# A helical minibinder on the surface of RelE

The binder covered a stretch of β-sheet on RelE, a bacterial addiction module toxin, along with an adjoining helix and nearby loops. This surface mixed exposed hydrophobic side chains with acidic and basic ones.

Target sequence: MMEIFWTMLASQDRKRIREYIAEQNLMAAIELDERIGYSASSLAGQPYKGRNGRVEGTRELVIHPHFVLVYEVDSQWGKVYILRVLHTAQKWP

Starting binder, 73 residues: MSFEEYIEKIKYPELRELGKRIKEAAERGDAEELERLKREAYFKFFISPEVSEEDTIAALGLIYAAREEIKKR

Folding the sequences together gives this model.
Amino acid sequence: MMEIFWTMLASQDRKRIREYIAEQNLMAAIELDERIGYSASSLAGQPYKGRNGRVEGTRELVIHPHFVLVYEVDSQWGKVYILRVLHTAQKWP
Amino acid sequence: MSFEEYIEKIKYPELRELGKRIKEAAERGDAEELERLKREAYFKFFISPEVSEEDTIAALGLIYAAREEIKKR
């Protein structure tokens, strides 16, 4: 089982998504935020289930048709770093 | 963006100093040192609330630019 670490940047990405959606639909915001958390946690047992990322060395897990979790696997140290949570229209890098 | 431009964007002093070490590792082609420095950034700085989003973005850009430089060698 890999250990999951959230960068502060990714945590702020997640917070902004939750806040933005909550302005329009609180239940949708809660449901998406729970899905983001669950998807990230699933990487502990399945670190390679996301696709190869746009930036070499990263991977991307589609959480929702419009959202991706950008992460990196450090198999040598047993860690997964959650780097960003992005809407698919956002530029990355 | 050049390594120097990324480093100049980083305001948090200890992370900026780490950025200089990342640049040096890239310039000498030292992939092992780069990965060790990346882990330090991830573990020590990118999970810290004291490090701004802007600094994290700049440091991530620097790390991935450094990886690309080493690959070209």
């Amino acid at each position: 089982m890999m250990e999951i670490f959230w960068t502060m940047l990714a945590s702020q990405d997640r917070k902004r998504i939750r806040e933005y959606i909550a302005e329009q639909n609180l239940m949708a915001a809660i449901e998406l935020d729970e899905r983001i958390g669950y998807s990230a946690s699933s990487l502990a047992g399945q670190p390679y289930k996301g696709r190869n990322g746009r930036v070499e060395g990263t991977r991307e897990l589609v959480i929702h048709p419009h959202f991706v979790l950008v992460y990196e696997v450090d198999s040598q140290w047993g860690k997964v770093y959650i780097l960003r949570v992005l809407h698919t229209a956002q530029k990355w890098p | 963006m050049s390594f120097e431009e990324y480093i100049e964007k980083i305001k948090y002093p200890e992370l900026r100093e780490l950025g200089k070490r990342i640049k040096e590792a890239a310039e000498r082609g030292d992939a092992e040192e780069l990965e060790r420095l990346k882990r330090e950034a991830y573990f020590k700085f990118f999970i810290s609330p004291e490090v701004s989003e802007e600094d994290t973005i700049a440091a991530l850009g620097l790390i991935y630019a450094a990886r690309e430089e080493i690959k070209k060698r």

The structures were predicted and every verdict on binding was inferred from them, with nothing measured.

Binder helix 3 lay across the sheet, with Tyr42 against RelE's Glu72, Tyr81 and Leu83, and Phe46 against its Thr7. Helix 4 ran from the target's Leu9 and Arg16 to the loop carrying its Glu56. Each round altered the working design, the best so far, and was judged against it.

## The two contact helices

The first round, K11E+Y42L+F46L+Y64A, was strongly disfavored by the calculation. Binder Tyr42 and Tyr64 had hydrogen-bonded to target Glu72 and Phe46 had rested on target Thr7, whereas Lys11 had no regular partner. The variant could not be placed reliably. Stripping out so much aromatic surface probably mattered, though no single change could be blamed.

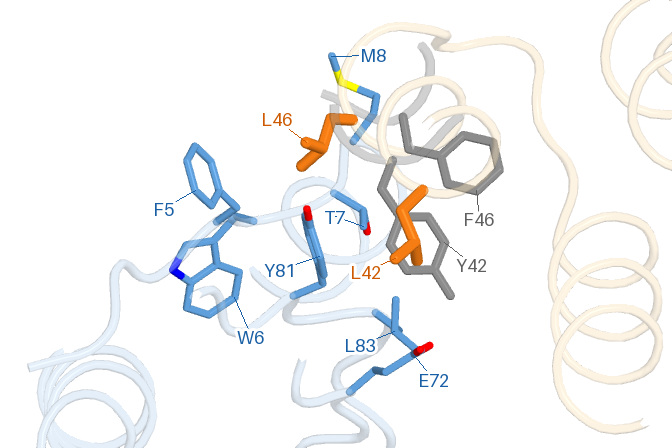
F46L and Y42L near target Thr7, Glu72, Tyr81 and Leu83, with old side chains in gray, new ones in orange and target residues in blue. Throughout, dashed lines are the polar contacts of just the one model drawn; some don't hold up in repeat predictions, and the text doesn't count them.

I57K was computed to be favorable and became the working design. On helix 4, the lysine leaned against target Leu9 just as the isoleucine had. Lysine's methylene chain can cover a leucine while its charged tip stays hydrated, which may suit this site, but the contacts themselves did not explain the gain.

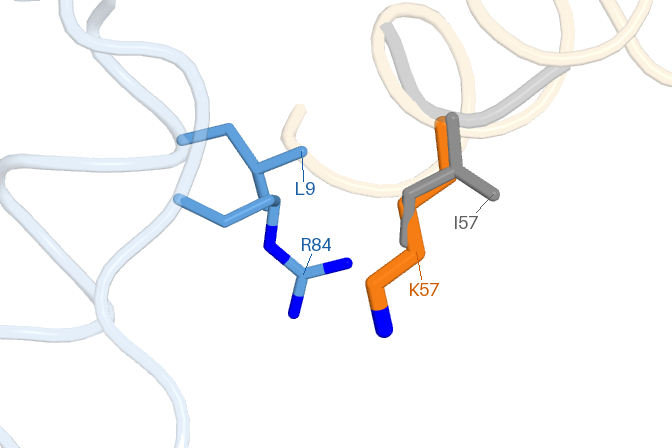
I57K beside target Leu9 and Arg84.

E68Y left the score essentially level and was not kept. Binder Glu68 had sat close to the like charge of target Glu56, while the tyrosine found no lasting partner. Any repulsion there was apparently too mild for its removal to help.

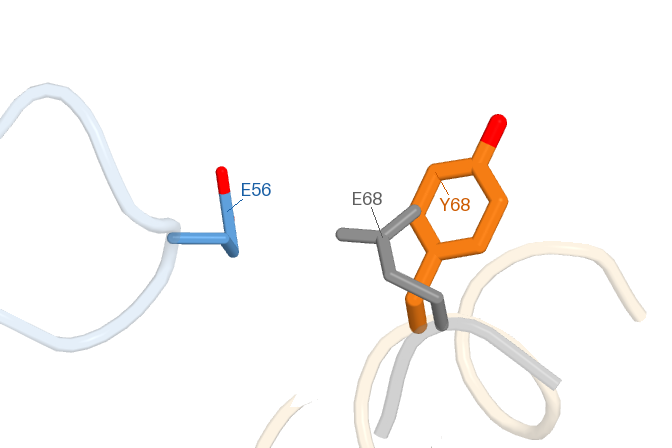
E68Y with target Glu56.

F3M+F46H+T56S+K57I proved inferior by the score. Binder Phe46 had touched target Thr7 and shared a main-chain hydrogen bond with Met8; the histidine instead met RelE's Phe5 and bonded to the backbone of its Trp6. Binder Ser56 and Ile57 stayed on target Leu9, position 3 remained out of contact, and binder Glu53 came near the like-charged target Asp13. Undoing I57K probably contributed, but its cost could not be separated from the rest.

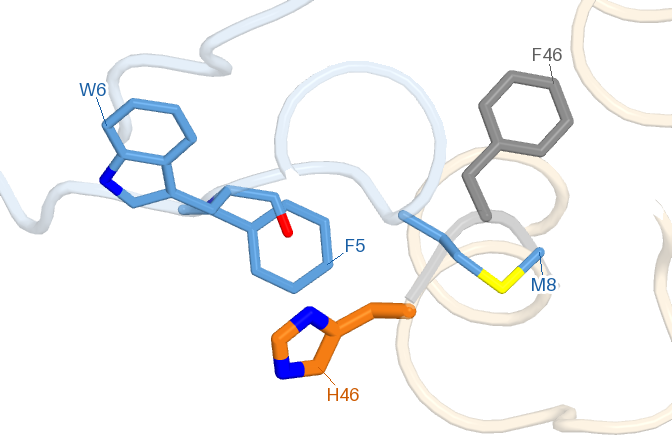
F46H with target Phe5, Trp6 and Met8, the old binder superposed on the new pose.

## The connecting loop and the helices on either side

The calculation disfavored S48V. In the loop after binder helix 3, serine and valine alike only grazed target Met8, and new packing of binder Phe43 on target Lys79 and Tyr81 brought no net benefit. The loop may prefer a small polar residue for its own conformation.

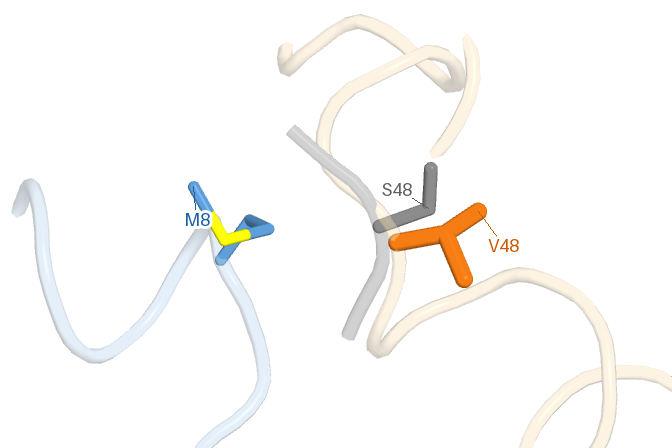
S48V next to target Met8.

R39A+F46V+L60V+Y64F was computed to be highly unfavorable. Binder Arg39 had formed a salt bridge with RelE's Asp74, hydrogen-bonded to its Gln76 and lain against its Trp77, a role alanine cannot fill. The other changes shortened the side chains on target Thr7 and Trp92 and removed the hydroxyl bonded to target Glu72. No dependable complex emerged, and the loss could not be apportioned.

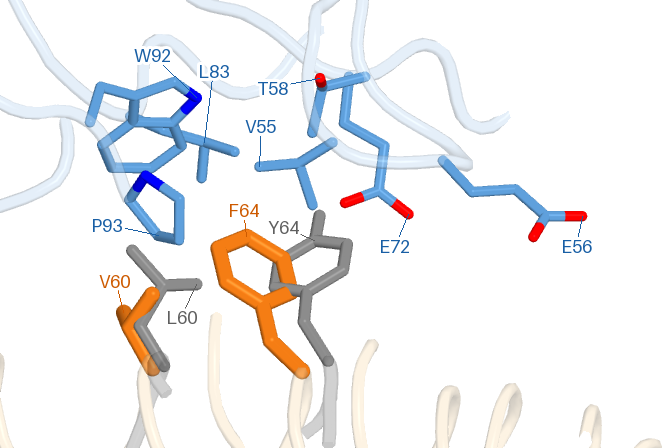
Y64F and L60V among target Val55, Thr58, Glu72, Leu83 and Trp92.

R67Y was neither favored nor disfavored, so the working design stood. Binder Arg67 had paired with target Glu72, and the tyrosine made no persistent contact. Binder Tyr64 also lost its bond to that glutamate and Lys71 its packing on target Glu56, while Phe43 reached target Lys79. The Arg67 salt bridge seemed dispensable, perhaps because binder Lys38 could answer the same charge.

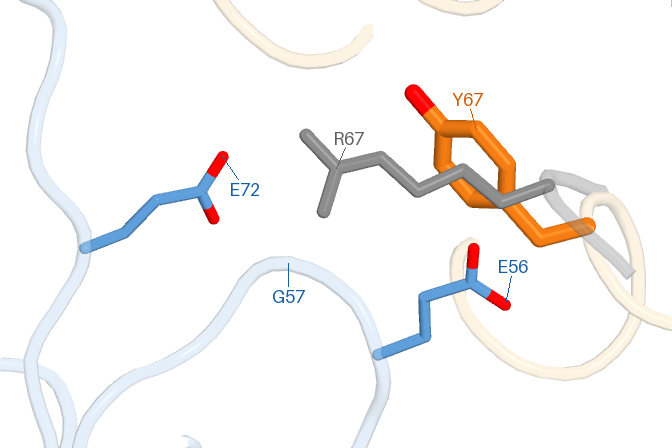
R67Y near target Glu56, Gly57 and Glu72.

K57W was far inferior by the score. Where the lysine had lain along target Leu9, tryptophan left the binder without a well-defined placement. A broad, rigid indole may not fit a space that a flexible chain can thread.

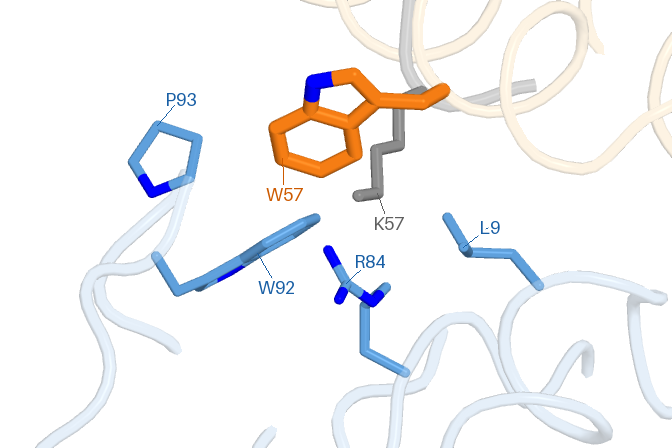
K57W with target Leu9, Arg84, Trp92 and Pro93.

The calculation heavily disfavored Y42F+F46T+I47M+R67N. These changes took away the Tyr42 hydroxyl and Arg67 charge, both directed at target Glu72, and the Phe46 ring over target Thr7. Binder Ile47 had merely brushed RelE's Trp6 to Met8. The variant's position was too uncertain to read new contacts, though weakening both patches together was a plausible cause.

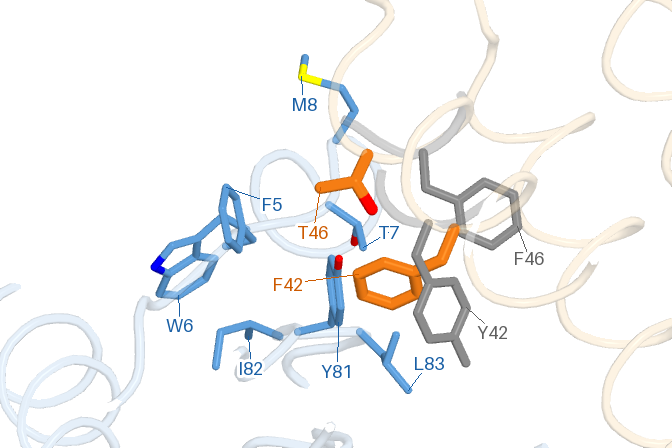
Y42F and F46T near target Phe5, Thr7, Tyr81 and Leu83, the variant superposed on the earlier design's pose.

S48Y was computed to be unfavorable. Despite its reach, tyrosine skimmed target Met8 as lightly as serine had, and binder Phe43 again picked up target Lys79. The contacts offered no explanation, but valine and tyrosine together suggested that this loop position tolerated added bulk poorly.

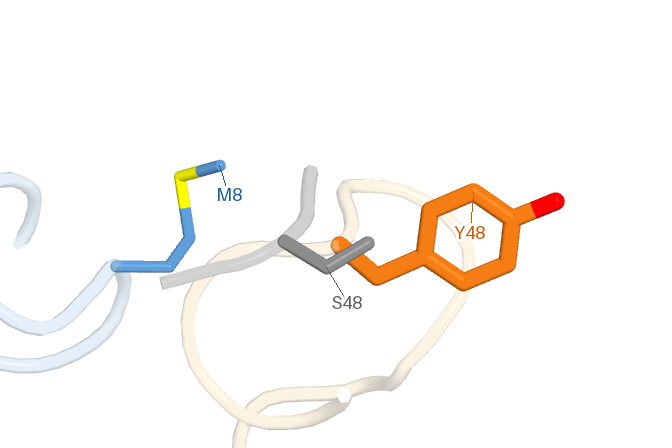
S48Y next to target Met8.

## RelE's first strand and adjoining helix

F46I+E53D+T56S+K71A came out inferior by the score. Binder Ile46 preserved the contacts with target Thr7 and Met8, Asp53 kept the salt bridge to target Arg16, and Ser56 still touched target Leu9. The visible loss was the packing and salt bridge of binder Lys71 with target Glu56, although binder Glu68 also ceased to crowd that charge. K71A was therefore a suspect, without being isolated.

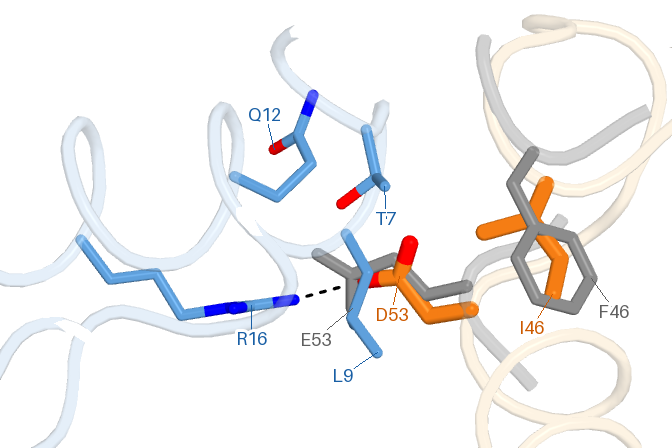
E53D and F46I with target Thr7, Leu9, Gln12 and Arg16.

K57H was disfavored by the calculation. The histidine left target Leu9 for Trp6 and Ser11, hydrogen-bonding to the serine, while binder Lys38 lost its packing against target Glu72. The new bond apparently did not repay the rearrangement, and neither ring tried at position 57 matched the flexible lysine.

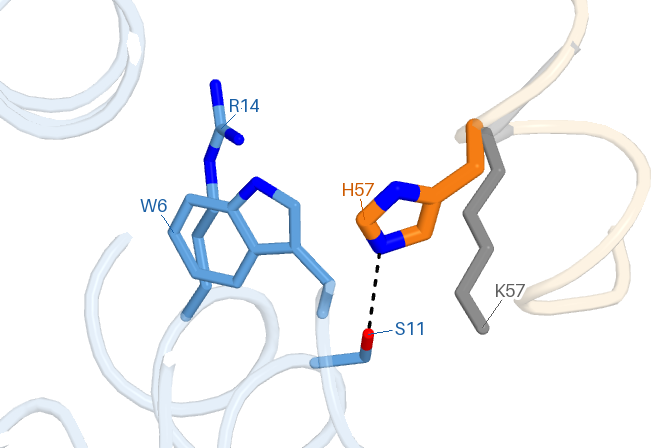
K57H with target Trp6, Ser11 and Arg14, the old binder superposed on the new pose.

F46Y was computed to be very unfavorable. The phenylalanine had sat on target Thr7 with its backbone bonded to Met8, and one added hydroxyl left no trustworthy model of the complex. The tip of the ring may have lacked either room or a partner for a polar group.

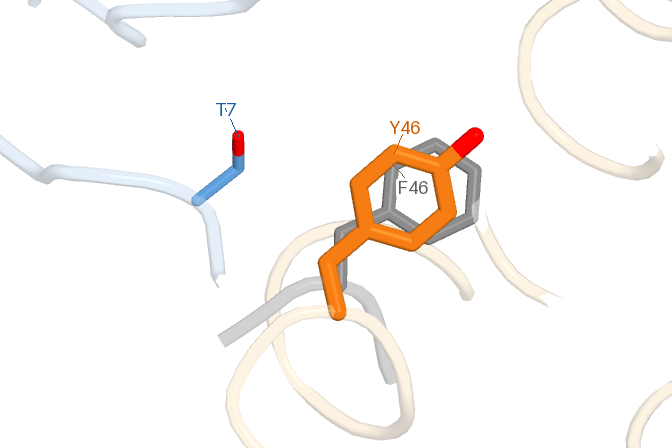
F46Y beside target Thr7.

F43E was superior by the score and was carried forward. On helix 3, the phenylalanine had touched target Phe5. The glutamate instead lay against target Lys79 and Tyr81, forming a salt bridge with the first and a hydrogen bond with the second. This polar complementarity seemed to outweigh losing both the aromatic contact and the bond from binder Arg39 to target Gln76.

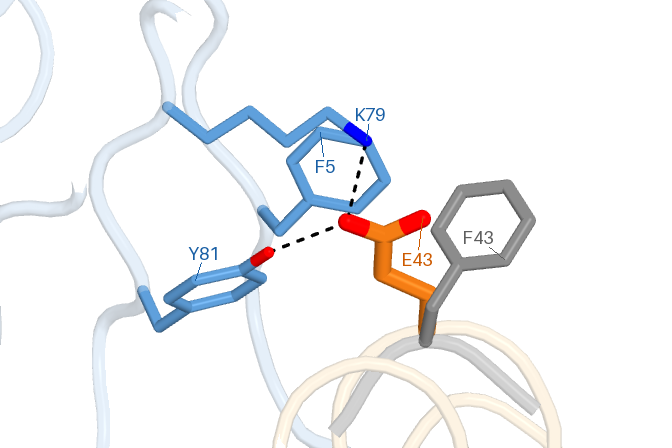
F43E among target Phe5, Lys79 and Tyr81.

The calculation favored E53D on its own, and it joined the working design. Like the glutamate, the aspartate rested on target Leu9 and Gln12 and paired with Arg16, so the contacts did not reveal why. A shorter chain may hold the same salt bridge with less loss of freedom. Its earlier appearance in an inferior combination had been a poor guide to its effect here.

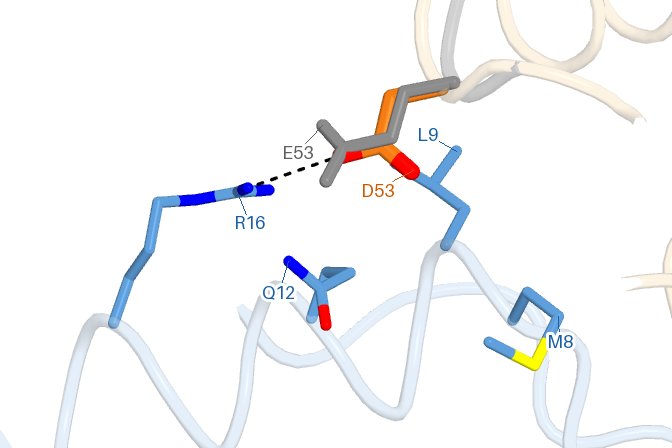
E53D with target Met8, Leu9, Gln12 and Arg16.

## Along helix 4 and the end of helix 3

T56S+E68A+K71A+R73Q was markedly inferior by the score. Binder Ser56 stayed on target Leu9, and positions 68 and 73 had no stable partners before or after. Ala71 gave up the packing and salt bridge with target Glu56, and binder Glu43 lost its packing on target Lys79. Fresh contacts from binder Ile47 to target Phe5, and from Leu60 to target Leu83 and Arg84, did not compensate. Suspicion again fell on K71A, though again it had company.

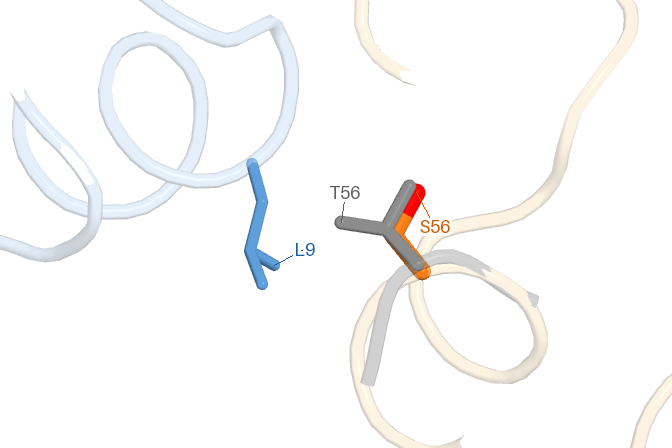
T56S beside target Leu9.

F45L+F46I+T56S+Y64F was computed to be favorable and became the working design. Binder Phe45 had made no sustained contact, but Leu45 settled on target Thr7 and took over the main-chain bond to Met8, while Ile46 spread across target Phe5, Thr7 and Tyr81. Phe64 lost the hydrogen bond to target Glu72, kept Val55 and Thr58, and added Trp92. Ser56 remained on target Leu9.

Elsewhere, binder Val51 reached target Met8, Leu60 met target Leu83, and Arg39 regained target Gln76. Binder Glu43 gave up its packing on target Lys79 and Tyr81 and its bond to that tyrosine. Better hydrophobic fit was a likely explanation, but the credit belonged to the set, since F46I, T56S and Y64F had each appeared in disfavored combinations.

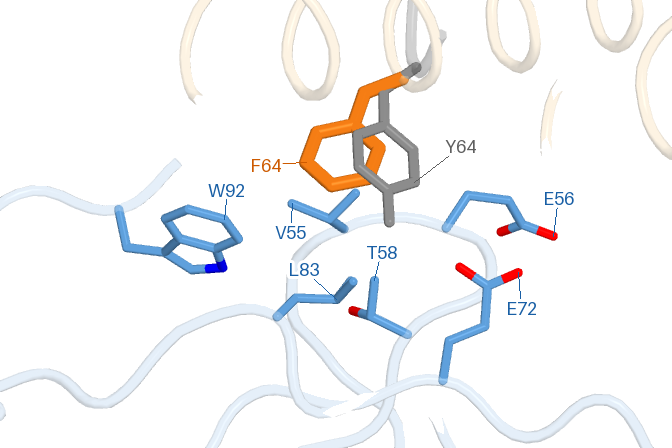
Y64F among target Val55, Thr58, Glu72 and Trp92.

K72R made no appreciable difference to the score and was not adopted. Neither lysine nor arginine engaged RelE from this position at the end of helix 4, and the charge was conserved.

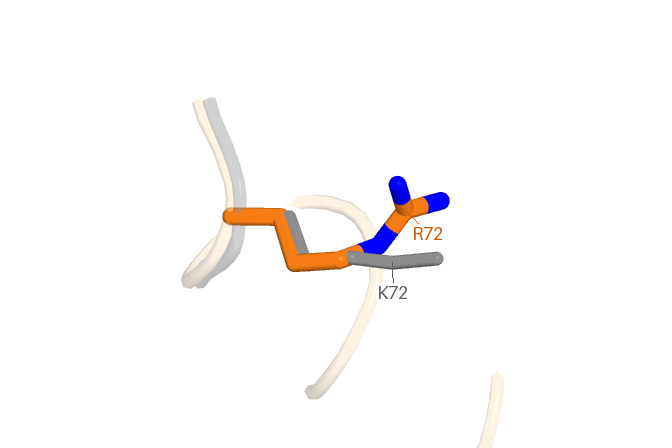
K72R on the binder, with no target residue near enough to be drawn.

## The interface as a whole

The best design carried F43E+F45L+F46I+E53D+T56S+I57K+Y64F. It was far superior to the start by the score, and its interface was predicted with confidence.

Final sequence: MSFEEYIEKIKYPELRELGKRIKEAAERGDAEELERLKREAYEKLIISPEVSDEDSKAALGLIFAAREEIKKR

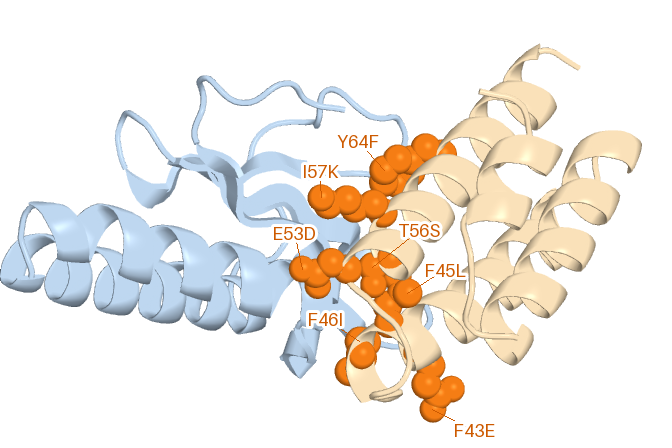
The final complex, with RelE in pale blue, the binder in pale orange and side chains that differ from the start as orange spheres.

The predictions favored a largely hydrophobic center. Binder Tyr42 covered target Tyr81 and Leu83 while bonding to Glu72, and aliphatic residues at binder positions 45 and 46 lay along RelE's first strand, with a main-chain bond to its Met8. Binder Leu60 met target Leu83, and an aromatic ring at 64 met target Val55, Thr58 and Trp92.

Around that center, the favored designs matched charges: binder Lys38 with target Glu72, Arg39 with target Asp74, Lys71 with target Glu56, and a short acid at 53 with target Arg16. Lysine was the preferred residue tried at binder position 57, over target Leu9. Glutamate was favored at 43, although its contacts did not persist in the final model.

The predictions argued against rings at binder position 57, tyrosine at 46 and added bulk at 48. Less directly, they also argued against removing Lys71 or trimming several central side chains at once.